# Fitting a nanobody to Cytophaga MoaD

The site on the molybdopterin synthase subunit MoaD from Cytophaga posed a mixed chemical problem. Leucines lay among charged side chains on a surface made of helix, strand and loop, so a binder had to cover hydrophobic groups without stranding polar ones away from water.

Target sequence: MKVHVFAALKDVMPAALELNATDIRTIRELKETLLLTYPDAVTLLNACRFSSEKEILPLEKEITDYENIFVIPPSSGG

Starting nanobody (VHH): QVQLVESGGGLVQAGDSLRLSCAASGRTDNIASVAWFRQAPGKEREFVAAINYIKGSTYYADSVRGRFTISKDNAKNTVNLRMNSLKSEDTAIYYCAAVVPKPGSDTTVRLSPFYWGQGTQVTVSS

Every structure and binding outcome here was computed, not measured. Residues are numbered sequentially along each chain, without an antibody numbering scheme.

## L111M, S112N and F114P

The first candidate changed three CDR3 residues of the starting design, which had no reliable placement on MoaD and thus no assignable contacts. In terms of predicted binding, the trio was an improvement, and it became the current lead.

Binder M111 nestled against target L17, L19, L34 and Y38 and formed a backbone-to-backbone hydrogen bond with target E18. Binder P114 rested on target T33 and L36, while N112 only grazed that threonine. Flexible methionine plausibly suited the hydrophobic patch between strand and helix, though its contribution was not isolated.

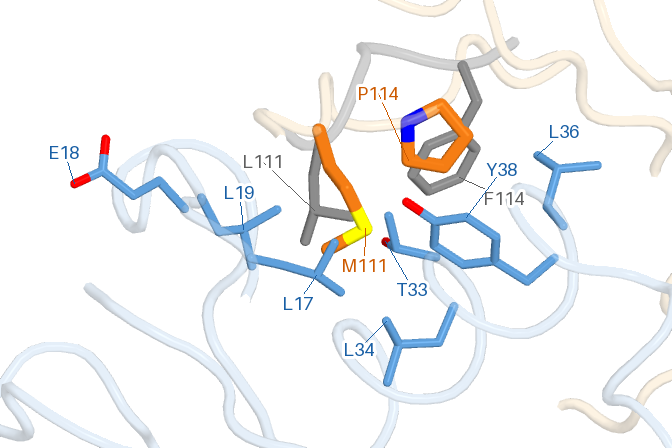
L111M and F114P near target L17, L19, T33 and L36, with old side chains gray, new ones orange and target residues blue. Only one of the repeated predictions is pictured each time, with dashes for its possible hydrogen bonds; a bond that most other predictions lack is treated as absent in the text.

## V34T, R110P and P113Y

Binder V34 in CDR1 had brushed target L36. In CDR3, R110 had skimmed target E18 and P113 had lain against target D23 and I24. What these mutations did was sharply reduce predicted binding. No dependable pose remained, perhaps because adding one proline and removing another reshaped CDR3.

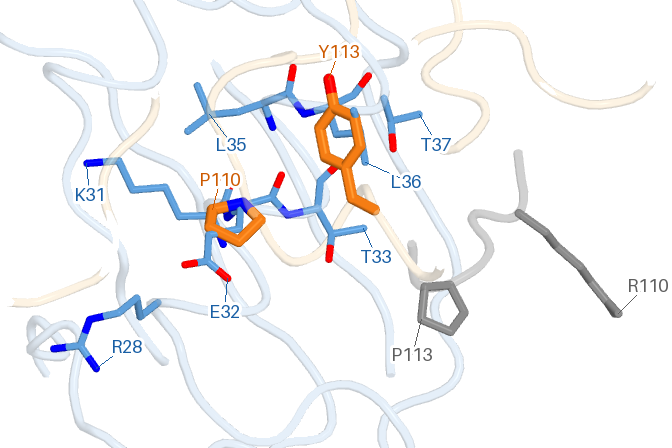
P113Y and R110P laid onto the earlier design's pose, with target residues including R28, E32, T33 and L36.

## A35L

Binder A35 in CDR1 had made only glancing contact with target L36. With A35L, the modelled complex seemed more loosely bound than the current lead. The nanobody could not be placed reliably, which suggested too little room for a leucine here.

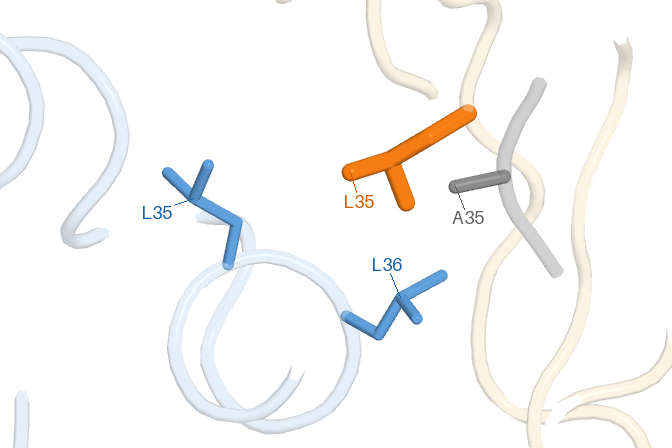
A35L beside target L35 and L36.

## K55Y, A97M and T108G

Binder K55 in CDR2 had formed a salt bridge with target D40, while in CDR3 A97 had grazed target L36 and T108 had leaned on target E18. Under these mutations, the interface was predicted to become much weaker. Its geometry was unresolved, and lost charge pairing, crowding or a floppier loop could each have contributed.

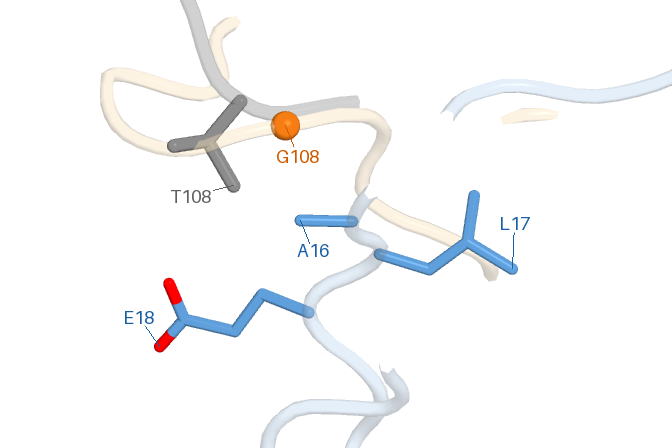
T108G beside target A16, L17 and E18.

## S33F, Y59M and V109I

Binder S33 in CDR1 had hydrogen-bonded to the backbone of target L36. Y59 in CDR2 had covered target P39 and D40, hydrogen-bonding to the latter. V109 in CDR3 had sat against target P14 and L17, its backbone bonded to that of target E18.

For predicted binding, this candidate was a long step backward from the current lead and yielded no trustworthy pose. Neither phenylalanine nor methionine could replace a hydrogen-bonding hydroxyl, which may have mattered.

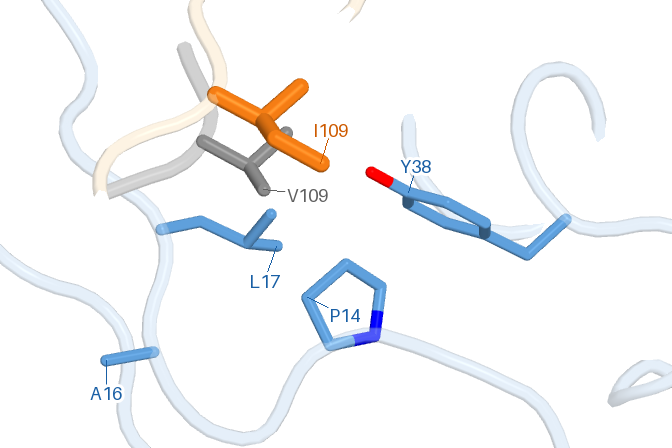
V109I with target P14, A16, L17 and Y38.

## P114H

Binder P114 in CDR3 had rested on target T33 and L36. Swapping it for histidine reduced predicted binding and left the docking uncertain. Proline's compact, rigid ring probably fitted the helix surface, or shaped the loop, better than a larger polar ring.

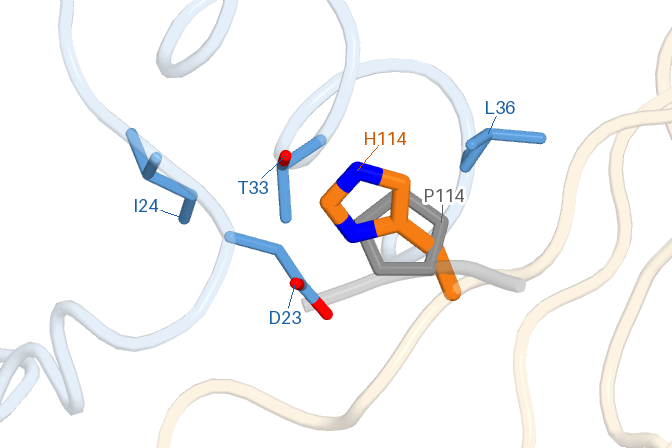
P114H with target D23, I24, T33 and L36.

## S33G, R110K and P114Y

Binder S33 had bonded to the backbone of target L36, binder R110 had skimmed target E18, and binder P114 had lain on the target helix. With all three replaced, the modelled complex seemed far more loosely bound. No contacts could be trusted. Tyrosine may have shared histidine's difficulty at position 114, although the serine hydroxyl was also gone.

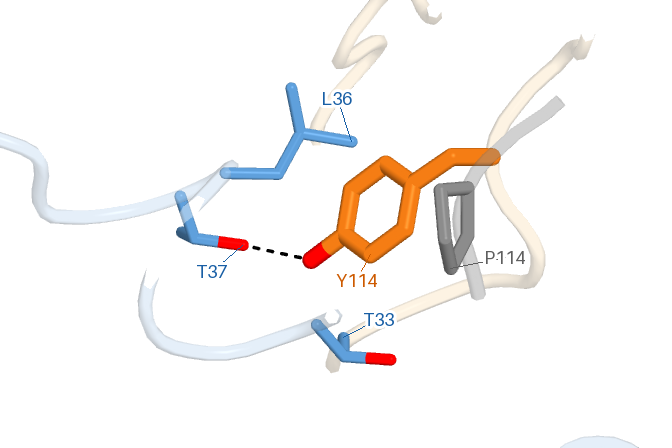
P114Y beside target T33, L36 and T37.

## A98G

Binder A98 in CDR3 had just reached target L36. Under A98G, the computed interface became neither appreciably stronger nor weaker, and the mutation was not kept. Glycine made the same marginal contact, so the methyl group apparently mattered little.

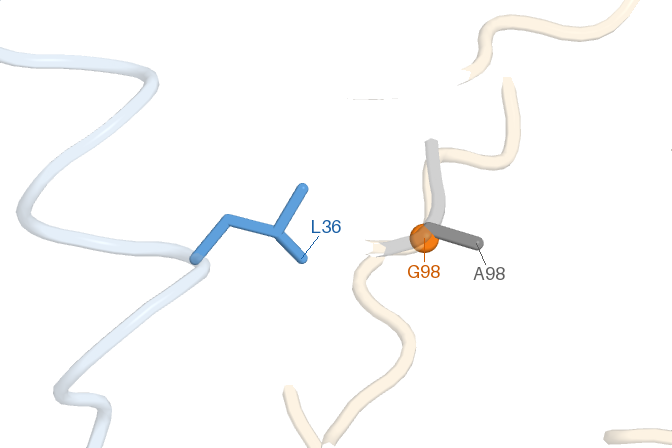
A98G beside target L36.

## S33F, Y59R and P113E

Binder S33 and Y59 had supplied hydrogen bonds to target L36 and D40, respectively, and binder P113 had met target D23 and I24. In terms of predicted binding, the candidate fell far behind the current lead and had no credible pose. Arginine might have paired with target D40, but glutamate near the acidic target D23 or bulk at binder position 33 could have outweighed any benefit.

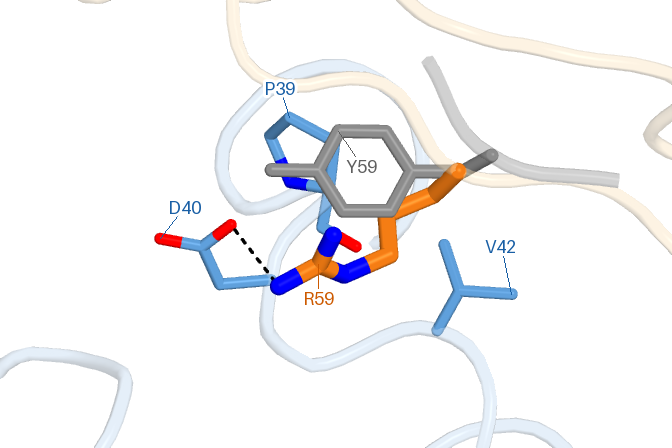
Y59R with target P39, D40 and V42.

## V34I, A35G and V109P

Binder V34 and A35 had both brushed target L36, and binder V109 had engaged target P14, L17 and the E18 backbone. What this set did was boost predicted binding, and it became the current lead.

Binder I34 and G35 still only grazed target L36. P109 preserved valine's contacts, including the backbone hydrogen bond, which proline can accept through its carbonyl. Elsewhere, binder framework F37 gained packing against target L36, and binder T108 against target L17. Proline may have steadied CDR3 while glycine made room near the helix.

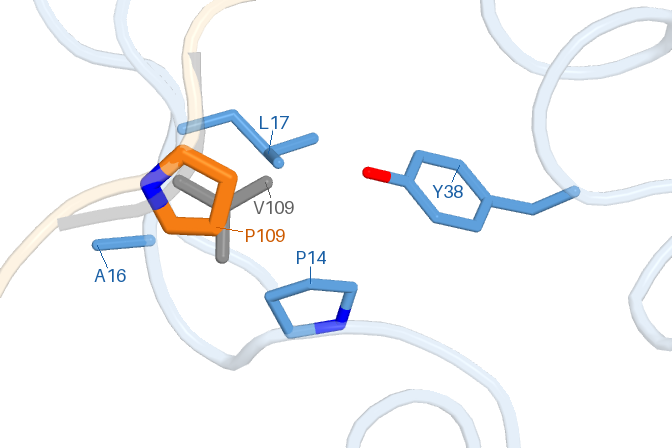
V109P with target P14, A16, L17 and Y38.

## S33T

Binder S33 had offered its hydrogen bond to the backbone of target L36. With S33T, the modelled complex seemed more tightly bound, and this candidate took over as the current lead. The new threonine packed against that leucine in place of the hydrogen bond, so its extra methyl group probably supplied useful hydrophobic contact.

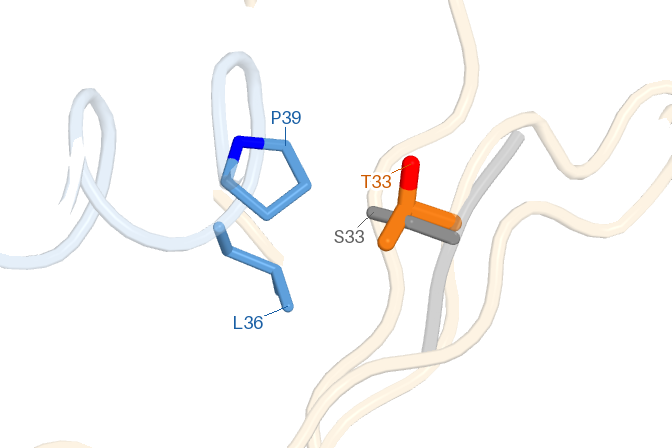
S33T beside target L36 and P39.

## A32L

Binder A32 in CDR1 had lacked any consistent target contact. Under A32L, predicted interface strength stayed about the same, and alanine was retained. Leucine brushed target T37, and binder T33 gained a hydrogen bond to the backbone of target L36. These added contacts did not explain the flat result.

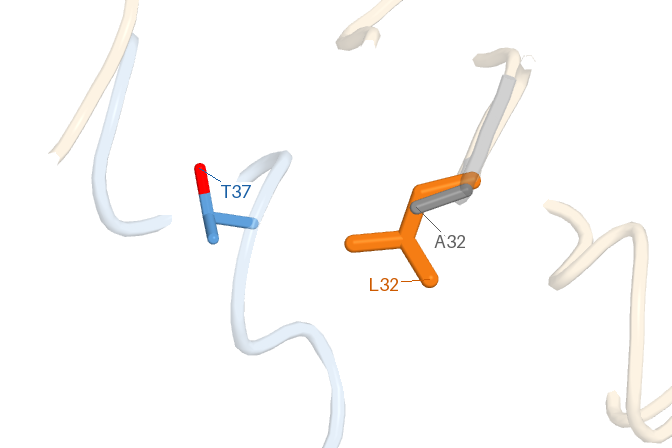
A32L beside target T37.

## V99T

Binder V99 in CDR3 had pressed against target L36. For predicted binding, V99T was neither a clear gain nor a loss, so the current lead stood. Threonine kept the contact, suggesting that the shared branched shape mattered more than polarity.

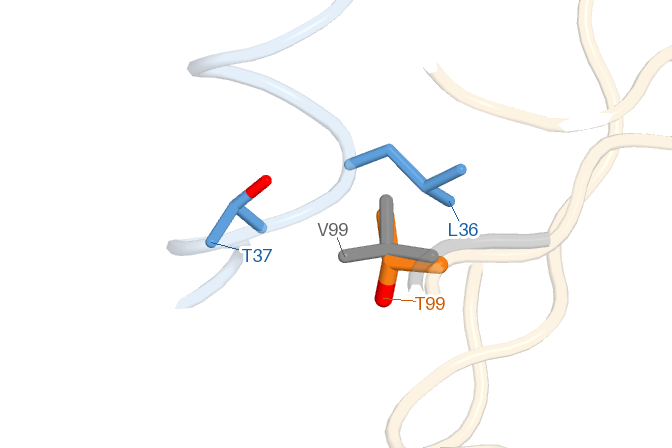
V99T beside target L36 and T37.

## Y59L, A97W and P109Y

Binder Y59 had covered target P39 and D40, binder A97 had grazed target L36, and binder P109 had met target P14, L17 and E18. Replacing them cut predicted binding severely, with no reliable placement left. The missing hydroxyl at position 59 or the two bulky new aromatics could have been responsible.

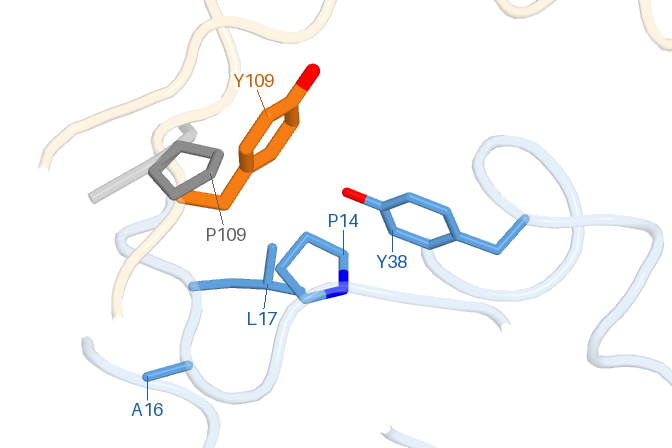
P109Y with target P14, A16, L17 and Y38.

## P109V

This reversion replaced binder P109, which had lain against target P14 and L17 and bonded to the E18 backbone. With P109V, the modelled complex seemed more loosely bound, so proline stayed. Valine kept those contacts, but binder T108 lost its packing against target L17. This isolated a benefit of proline, probably from holding its neighbor against the strand.

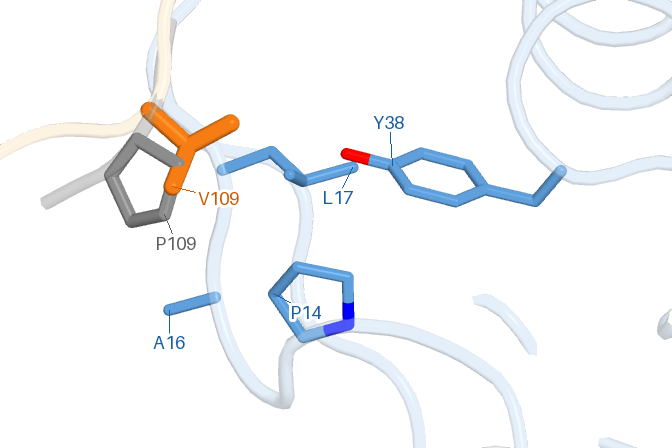
P109V with target P14, A16, L17 and Y38.

## Y59Q, A97Y and T108A

Binder Y59 had engaged target P39 and D40, binder A97 had skimmed target L36, and binder T108 had spanned target A16, L17 and E18. Under these mutations, the interface was predicted to become much weaker, and no convincing pose emerged. Lost packing or crowding at position 97 was plausible, but the effects could not be separated.

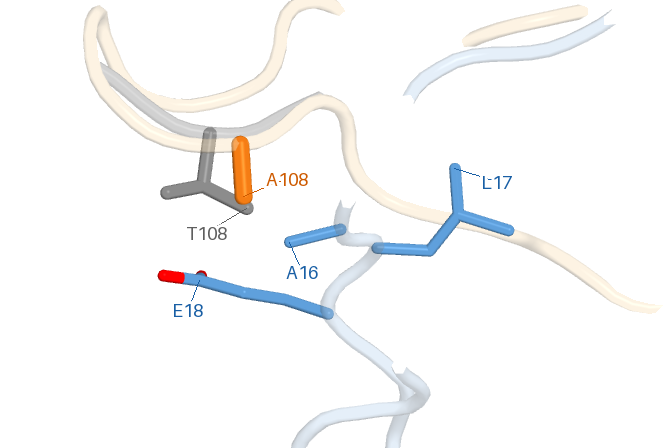
T108A beside target A16, L17 and E18.

## The mutations carried forward

The best design was the S33T candidate, which also carried V34I, A35G, V109P, L111M, S112N and F114P. It was predicted to bind far better than the start, with moderate confidence in its interface.

Final sequence: QVQLVESGGGLVQAGDSLRLSCAASGRTDNIATIGWFRQAPGKEREFVAAINYIKGSTYYADSVRGRFTISKDNAKNTVNLRMNSLKSEDTAIYYCAAVVPKPGSDTTPRMNPPYWGQGTQVTVSS

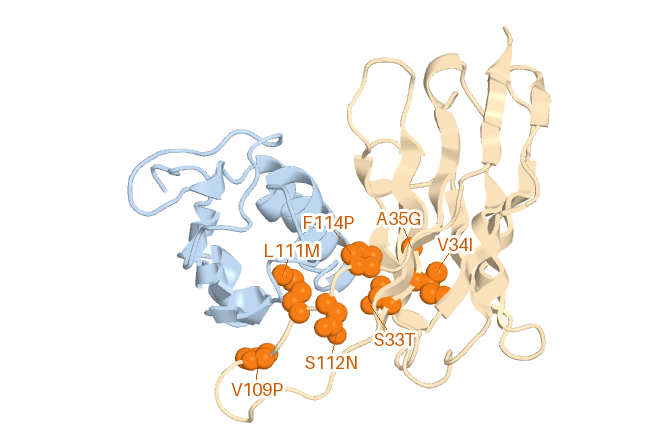
The whole final complex, with the target pale blue, the binder pale orange and side chains that differ from the start as orange spheres.

## What the predictions favored

Along the target strand, the predictions favored a CDR3 that bonded to the backbone of target E18 and covered the nearby leucines. The binder did this with threonine at 108, rigid proline at 109 and flexible, hydrophobic methionine at 111, while R110 paired with the charge of target E18. Compact binder prolines 113 and 114 extended the contact across target D23, I24, T33 and L36.

On the helix, target L36 was surrounded by binder T33, F37, V99 and P114, with small branched side chains suiting positions 33 and 99. Binder framework R45 and W116 met target E32 through a salt bridge and packing, respectively, and framework F47 covered target L35 and V42. Binder Y59 offered a ring and a hydrogen bond to the target loop at P39 and D40.

The clearest things to avoid in the binder were leucine at 35, valine at 109 and histidine at 114, each of which weakened predicted binding alone. Replacing Y59, T108 or P113, or adding large side chains at 33 or 97, was also disfavored, though only ever in combination with other mutations.